# Designing a minibinder for an ArsR/SmtB family metalloregulator

The binder covered a mostly helical surface of leucines, methionines and phenylalanines, edged with charged residues, on an ArsR/SmtB family transcription factor from Kordiimonas. All structures and binding effects here were computed, and none was tested experimentally.

Target sequence: MYICTNMKTNDAISVLSALAQDTRMRVFRLLVKFGSNGLPAGKIAETLSVNGTTLSRHLAQMEQVGLLTSRRDARQVIYAPNFAAMQDLMAFLMQDLMAFLMEDCCAGELQLAQPHTQQEHAGRSCCDSEGEKK

Starting binder, 77 residues: SDEIDEIFEEILKFLPPEQAENARRVYERPKSSGGTLRVVRVVLAYFLGLILGGGDEEELTRAMRRVVKILKREASS

Structure prediction before any mutation:
């Protein structure tokens, strides 16, 4: 399977701009640690010692650009990284590098350093799909 | 540009040595690419540093601000 991104340069700029602020950077790093489970806004504010109103503005900005997702769970709003958007951003950033690496050597060993995770979340090679119609 | 090269070198300090070497190898190879492509590679190295937890948050934020300013100038022109 060839991973294609729909993200454009302006979309990438929007996402990166959301991270170019101290509080939003701290929020993102914290939420990455909690993965898909995420954290309630109150817990984020407490952990980072950030005023709740200020945090709500940052969370809204980060959700607006697609950096975070939110869901309601009873009376709480839970925020988590938007991992699909992160995959799209990484694919956008990697697309020129992927083409470059595929020309040299792309035997399915393109995985970045992930020493602990050996999940087969991608069941197929990134180099697989281009040889069908020749 | 020289500014992007400086930011890249600063970000490399936050990566573990193996990842820093890999990022440098990739950064230097496509020198004929436009300035936007070099900035994209800096951002990739930045995300590696962010995920791997090597960088100081204030320094990573400052580096990202510089990268975003460059990208905004190019996109708005």

Each round made replacements in the reference, the best design so far. Residues belong to the binder unless labelled as the target's.

## Round 1: leucine 44 to lysine, arginine 65 to alanine

Leu44 (helix 3) grazed target Met90, Leu93 and Met94, and Arg65 (helix 4) hydrogen-bonded to the backbone of target Ala20. Predicted binding deteriorated. No reliable pose emerged, perhaps because lysine put a charge against hydrophobic residues.

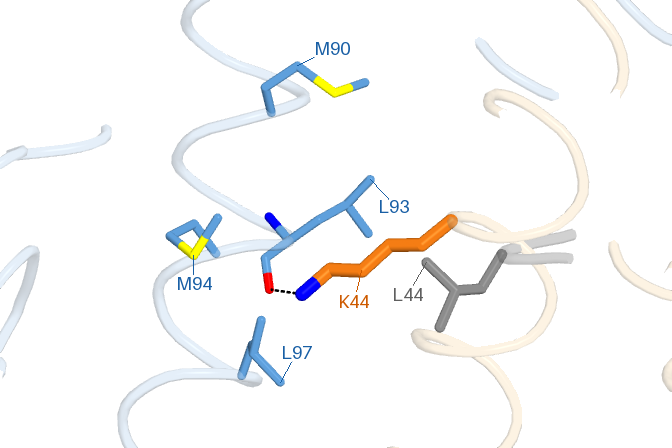
Leucine 44 to lysine near target Met90, Leu93 and Met94, with the old side chain gray, the new orange and target residues blue. Here and below, any dashes link polar atoms that lie close in one sampled model; the text follows the consensus of the predictions, so the two can differ.

## Round 2: valine 40 to phenylalanine, glycine 54 to tyrosine, methionine 64 to histidine

Val40 (helix 3) touched target Leu93, loop residue Gly54 brushed target Arg29, and Met64 (helix 4) lay against target Leu16 and Ala20. The combination was a predicted loss. Its placement was uncertain; polar histidine may have suited that nonpolar patch poorly.

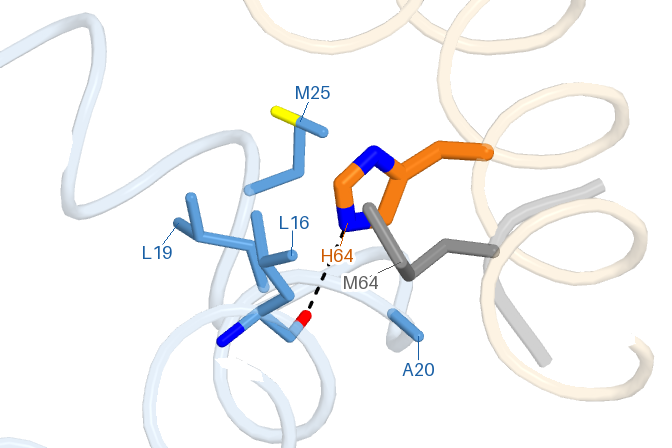
Methionine 64 to histidine near target Leu16 and Ala20.

## Round 3: arginine 29 to lysine, isoleucine 51 to leucine, glutamate 57 to threonine

Arg29 (helix 2) contacted target Phe100 and Asp104, Ile51 (helix 3) had no consistent partner, and Glu57 (helix 4) formed a salt bridge with target Arg29. This variant was predicted to bind better and became the reference.

The pose shifted. Lys29 paired with target Glu103 and Asp104, Leu51 met target Met25 and hydrogen-bonded through backbone to target Arg29, and Thr57 hydrogen-bonded to target Asp22. Better polar pairing at both edges may explain their joint gain.

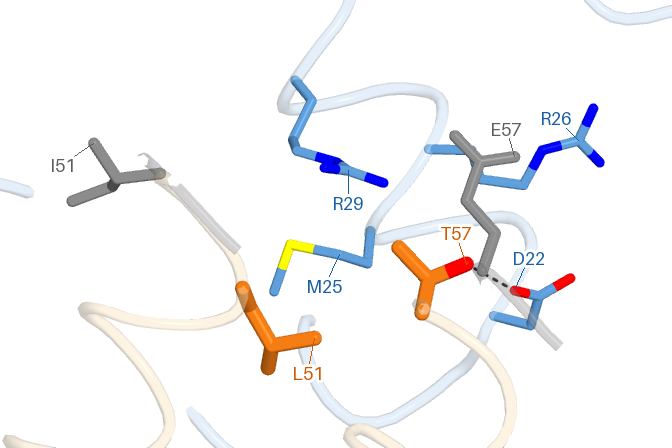
Glutamate 57 to threonine and isoleucine 51 to leucine near target Asp22, Met25 and Arg29.

## Round 4: threonine 57 to alanine, glutamate 58 to aspartate, leucine 71 to valine

In helix 4, Thr57 and Glu58 hydrogen-bonded to target Asp22, while Leu71 covered target Thr9 and Ile13. The result was expected to be a much weaker binder. It found no dependable pose, possibly because alanine lacks threonine's hydroxyl and valine has less reach.

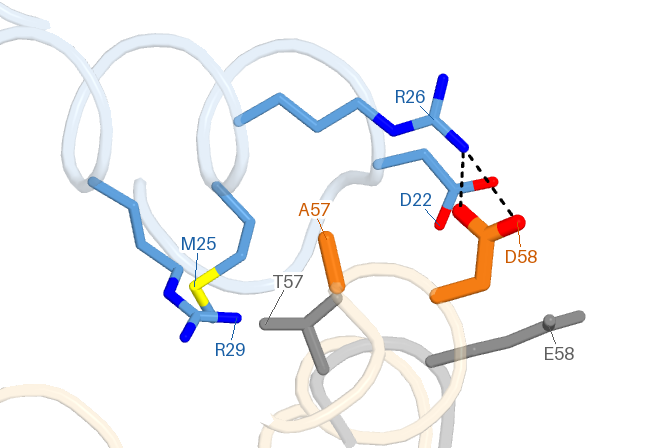
Threonine 57 to alanine and glutamate 58 to aspartate near target Asp22.

## Round 5: arginine 38 to lysine, methionine 64 to glutamate, lysine 72 to leucine

Arg38 (helix 3) touched target Asp96, Met64 target Leu16 and Ala20, and Lys72 (helix 4) target Ile13. Predicted binding fell sharply. The complex could not be modelled confidently; burying glutamate on a hydrophobic patch was a plausible cause.

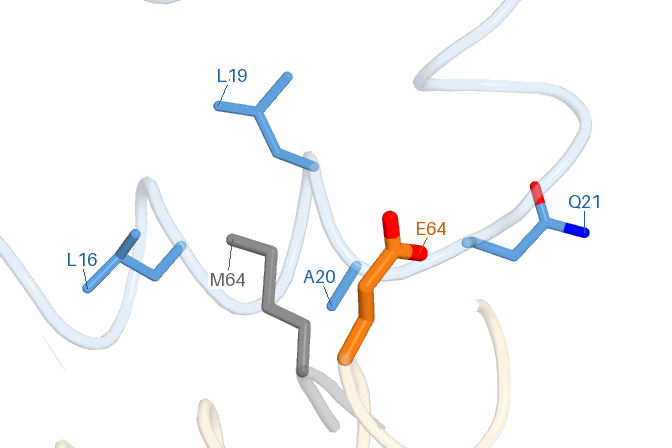
Methionine 64 to glutamate, laid onto the earlier pose, near target Leu16 and Ala20.

## Round 6: proline 30 to alanine, leucine 48 to methionine, threonine 61 to glycine

Pro30 (helix 2) lacked stable contacts, Leu48 (helix 3) sat on target Met86, Leu89 and Met90, and Thr61 (helix 4) hydrogen-bonded to the backbone of target Asp22. Together these were a large predicted gain and were carried forward.

Ala30 grazed target Phe100, Met48 reached target Leu19, and Gly61 only skimmed the target's Ala20–Gln21 loop. Arg38 gained a salt bridge to target Asp96. A flexible methionine and less bulk at 61 may have let the helices settle better.

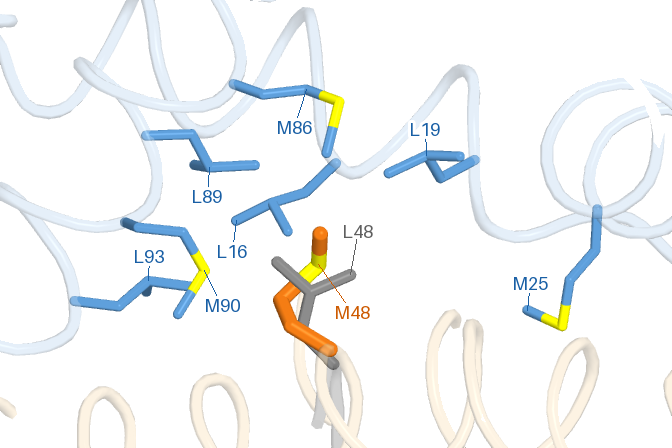
Leucine 48 to methionine near target Leu19, Leu89 and Met90.

## Round 7: arginine 38 to methionine, leucine 60 to phenylalanine

Arg38 held that salt bridge, and Leu60 (helix 4) rested on target Met25. The variant was predicted to bind far worse. Met38 touched target Asp96, Leu97 and Phe100, and Phe60 kept its partner, but the extra packing apparently could not offset the lost charge pair or the bulkier ring.

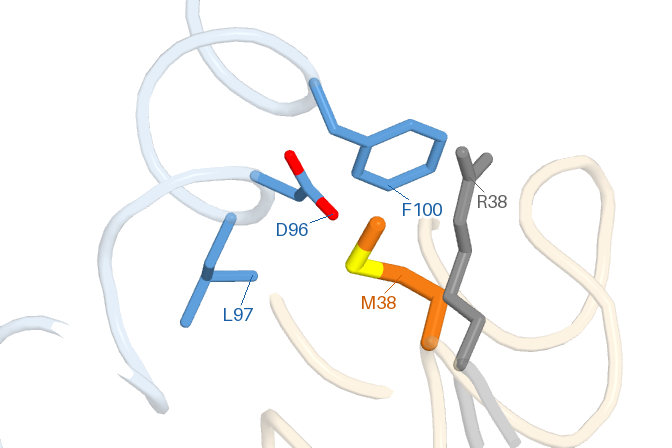
Arginine 38 to methionine near target Asp96, Leu97 and Phe100.

## Round 8: phenylalanine 47 to isoleucine, glutamate 58 to alanine

Phe47 (helix 3) no longer had a regular partner, and Glu58 sat close to the like-charged target Asp22. This was expected to be a stronger binder, and it became the reference. Ile47 brushed target Met25, and Ala58 made a backbone hydrogen bond to target Asp22. Relieved repulsion plausibly outweighed a few contacts lost elsewhere.

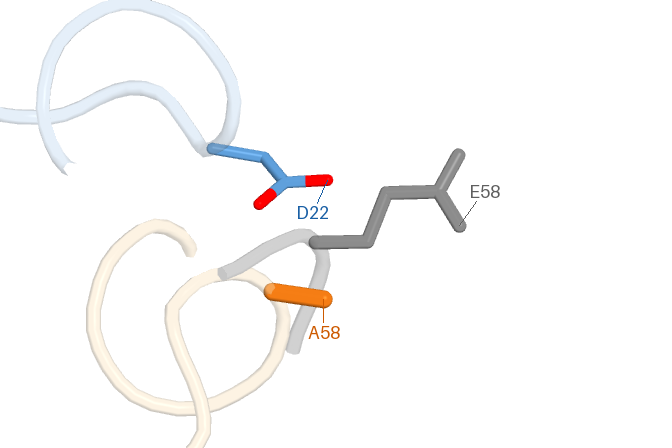
Glutamate 58 to alanine beside target Asp22.

## Round 9: leucine 51 to tyrosine, leucine 60 to proline

Leu51 packed against target Leu19, Met25 and Arg29, and Leu60 against target Met25. Modelled binding deteriorated greatly. Tyr51 lost target Leu19, Pro60 lost its contact, and Thr57 released target Asp22. Proline may have distorted the start of helix 4.

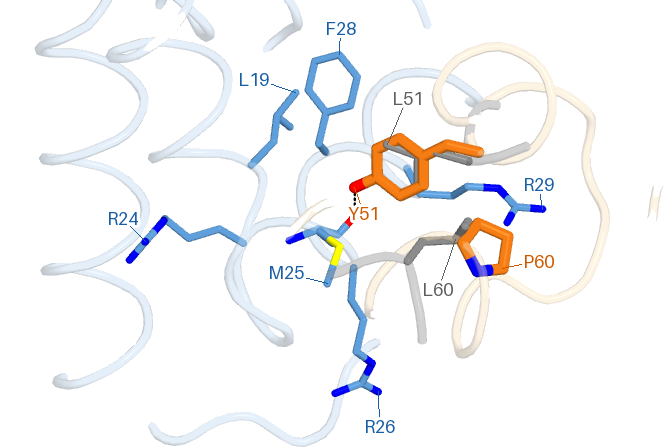
Leucine 51 to tyrosine and leucine 60 to proline near target Leu19, Met25 and Arg29.

## Round 10: isoleucine 47 to valine, methionine 48 to tryptophan, leucine 60 to alanine

Ile47 grazed target Met25, Leu60 packed on it, and Met48 contacted target Leu19 and Met90. The set was a large predicted loss. Trp48 spread onto target Phe28, Leu89 and Leu93, but Val47 and Ala60 both left target Met25, suggesting that they were too short or tryptophan too bulky.

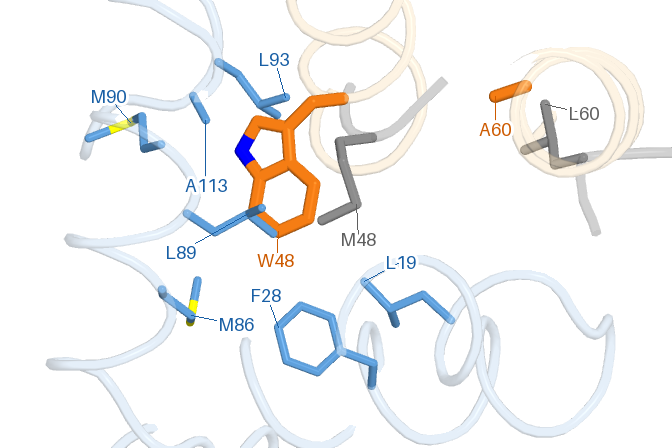
Methionine 48 to tryptophan and leucine 60 to alanine, with target Leu19, Phe28 and Leu93.

## Round 11: leucine 44 to threonine, isoleucine 47 to valine, methionine 48 to glutamate

These helix 3 residues touched target Leu93, Met25, and Leu19 with Met90, respectively. The variant was predicted to bind much worse. Thr44 added target Leu16, Val47 lost contact, and Glu48 met only target Leu93. A carboxylate in this hydrophobic region was likely costly.

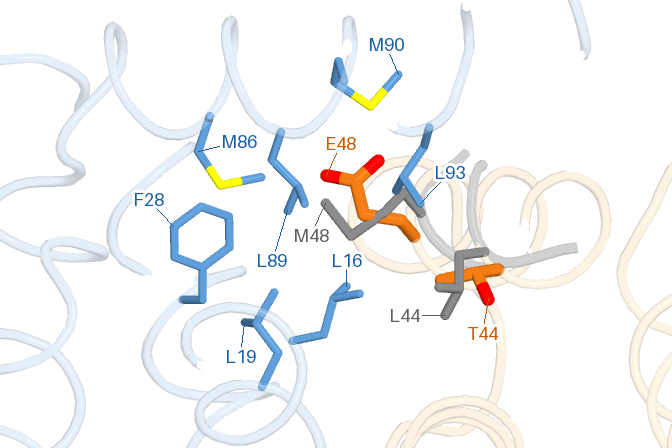
Methionine 48 to glutamate and leucine 44 to threonine near target Leu16, Leu19 and Leu93.

## Round 12: asparagine 22 to isoleucine, threonine 36 to methionine, arginine 41 to lysine

Asn22 (helix 2) and Thr36 (helix 3) had no lasting contacts, while Arg41 (helix 3) lay across target Phe92, Leu93 and Gln95 and paired with target Asp96. Predicted binding was no different, so the reference stayed. Ile22 grazed target Leu101 and Met36 remained unengaged. Lys41 lost the salt bridge but hydrogen-bonded to the backbone of target Phe92, perhaps compensating.

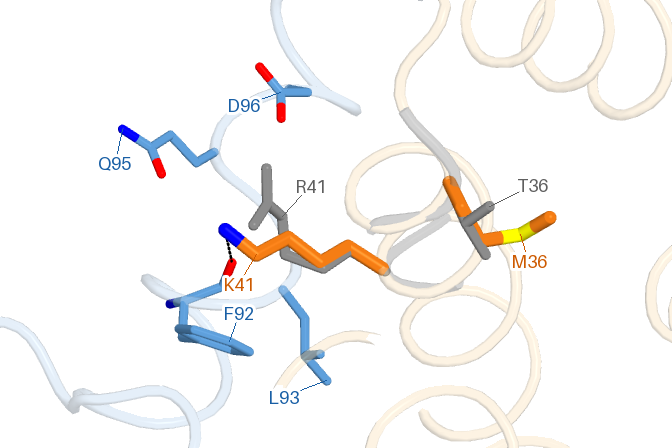
Arginine 41 to lysine and threonine 36 to methionine, with target Phe92, Leu93 and Asp96.

## Round 13: alanine 58 to phenylalanine, lysine 72 to asparagine

Ala58 contacted target Asp22, and Lys72 target Ile13. Modelled binding persisted unchanged, and neither replacement was kept. Both contacts survived, consistent with position 58 bonding through its backbone and tolerating uncharged side chains of different sizes.

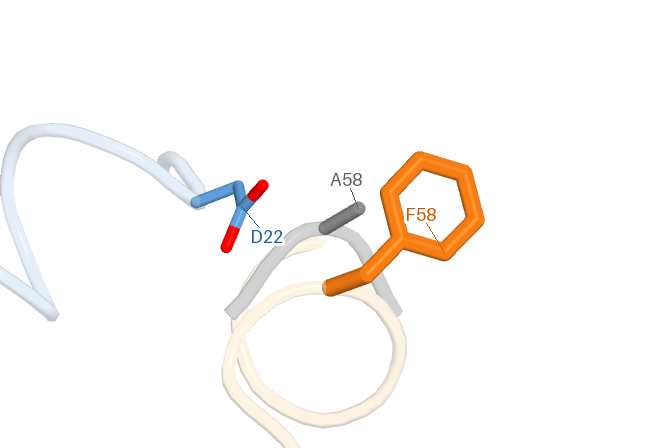
Alanine 58 to phenylalanine beside target Asp22.

## Round 14: arginine 38 to methionine, isoleucine 47 to tyrosine, glycine 61 to alanine

Arg38 paired with target Asp96, Ile47 brushed target Met25, and Gly61 skimmed target Ala20 and Gln21. This was a large predicted loss. Tyr47 and Ala61 packed more firmly on those partners, but Met38 forfeited the salt bridge, and Val26 and Ala30 left target Phe100. Added bulk may have unseated the binder.

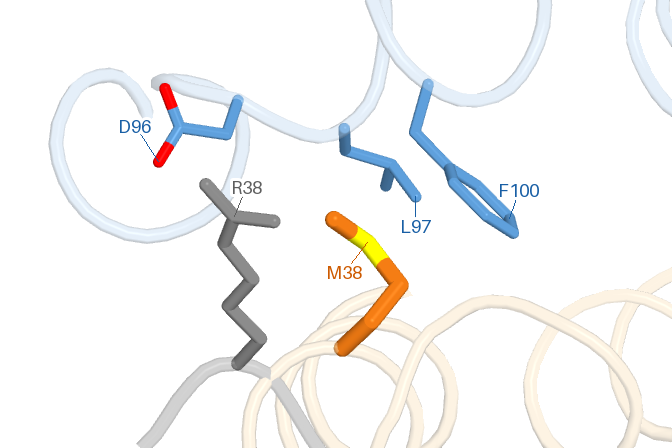
Arginine 38 to methionine near target Asp96, Leu97 and Phe100.

## Round 15: arginine 25 to tyrosine, leucine 37 to methionine, leucine 71 to methionine

Arg25 (helix 2) paired with target Asp104, Leu37 (helix 3) grazed target Thr9, and Leu71 covered target Thr9 and Ile13. The variant was expected to bind about the same and was set aside. Tyr25 hydrogen-bonded to target Asp104, Met37 mimicked leucine, and Met71 reached target Leu16 and Phe92, perhaps balancing contacts lost at target Phe100.

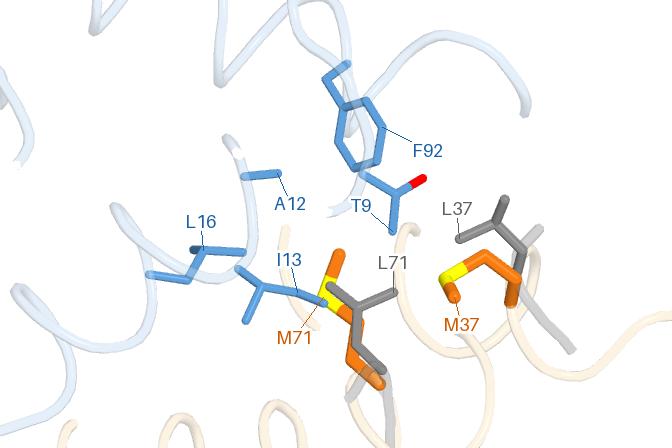
Leucine 71 to methionine and leucine 37 to methionine near target Thr9, Ile13 and Phe92.

## Round 16: lysine 29 to asparagine, alanine 30 to valine, arginine 65 to methionine

Lys29 and Ala30 touched target Phe100, Lys29 also paired with target Asp104, and Arg65 brushed target Ala20 and Gln21. Predicted binding was no different, leaving the reference in place. Val30 kept its contact and Met65 packed on target Ala20. Asn29 lost the salt bridge, which suggested that it was dispensable.

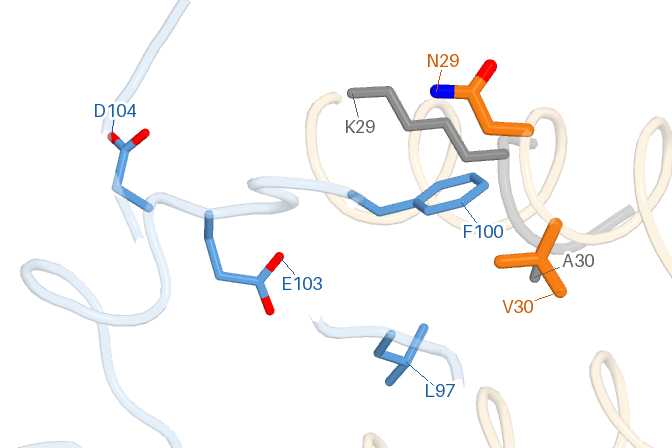
Lysine 29 to asparagine and alanine 30 to valine near target Phe100 and Asp104.

## Round 17: arginine 41 to valine, glycine 54 to aspartate, arginine 65 to tyrosine

Arg41 spanned target Phe92, Leu93, Gln95 and Asp96, Gly54 grazed target Arg29, and Arg65 brushed target Ala20 and Gln21. Computed binding deteriorated steeply. Asp54 and Tyr65 made only glancing contacts, and Val41 retained just target Leu93. Valine lacks the reach and charge shared by arginine and lysine, a possible explanation.

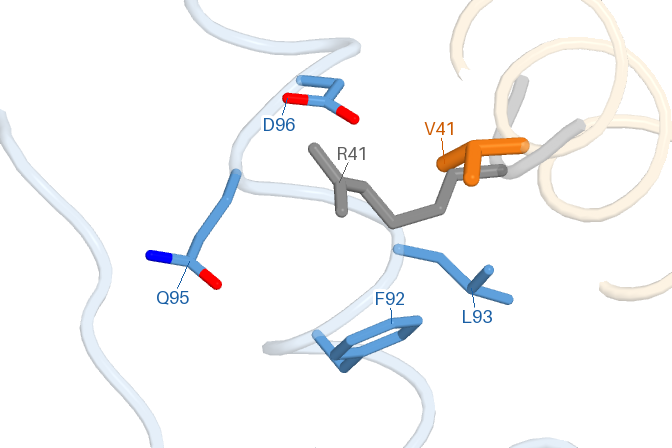
Arginine 41 to valine near target Phe92, Leu93 and Asp96.

## Round 18: arginine 38 to glutamate, leucine 60 to phenylalanine

Arg38 paired with target Asp96, and Leu60 rested on target Met25. The pair was a predicted loss. Glu38 faced a like charge and Phe60 lost contact, either of which could have hurt. The contacts did not explain why the drop was milder than in round 7.

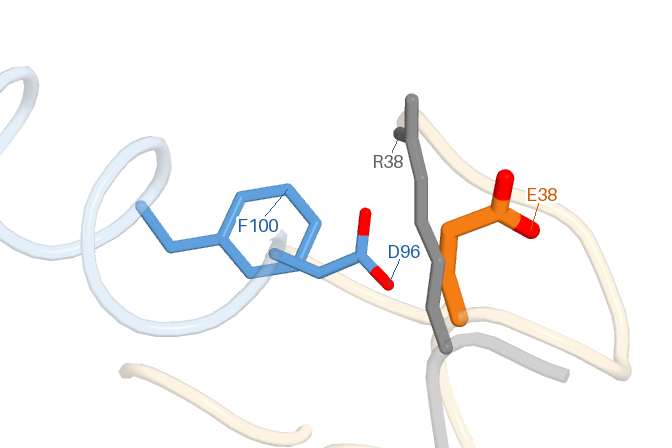
Arginine 38 to glutamate near target Asp96 and Phe100.

## Round 19: methionine 48 to phenylalanine, arginine 65 to leucine

Met48 contacted target Leu19 and Met90, and Arg65 lightly touched target Ala20 and Gln21. The variant was predicted to bind about the same and was not adopted. Phe48 added target Phe28, Met86, Leu89 and Leu93, and Leu65 packed on target Ala20, so broader contact alone apparently brought no benefit.

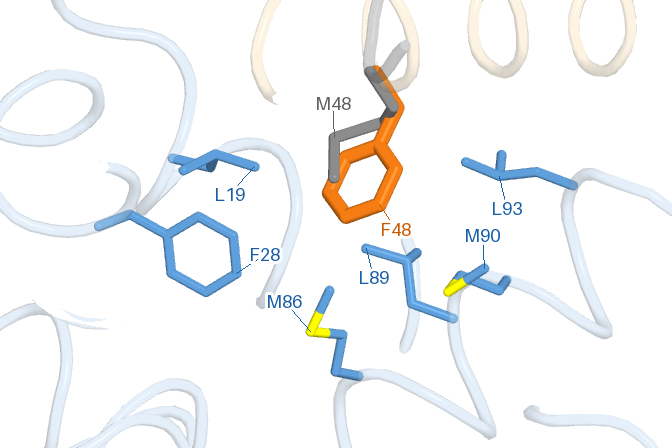
Methionine 48 to phenylalanine near target Leu19, Phe28 and Met90.

## The final design

The best design came from round 8, combined the replacements of rounds 3, 6 and 8, and was predicted to bind far better than the start, with a confidently modelled interface.

Final sequence: SDEIDEIFEEILKFLPPEQAENARRVYEKAKSSGGTLRVVRVVLAYIMGLLLGGGDTAELGRAMRRVVKILKREASS

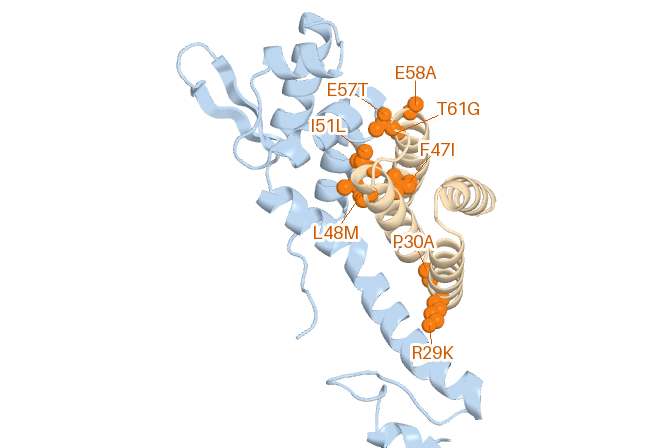
The final complex, with the target pale blue, the binder pale orange and side chains that differ from the start as orange spheres.

## What this target wants from a binder

Replacements always came in groups, so individual preferences are inferences. The predictions favored a hydrophobic centre: Leu44 on target Leu93, methionine or phenylalanine at 48 on target Leu19 and Met90, and Leu51, Leu60 and Met64 around target Met25. Leucine or methionine at 71 covered target Ile13, while Val26 and Ala30 met target Phe100.

At the edges, they favored Arg38 and a long positive residue at 41 near target Asp96, with Thr57 and an uncharged residue at 58 beside target Asp22. The best design also had isoleucine at 47 and glycine at 61, whereas positions 25, 29 and 65 allowed some variation.

The predictions argued against polar or charged side chains at 44, 48 or 64, acids facing target Asp22 or Asp96, and replacing Arg38 or Leu60.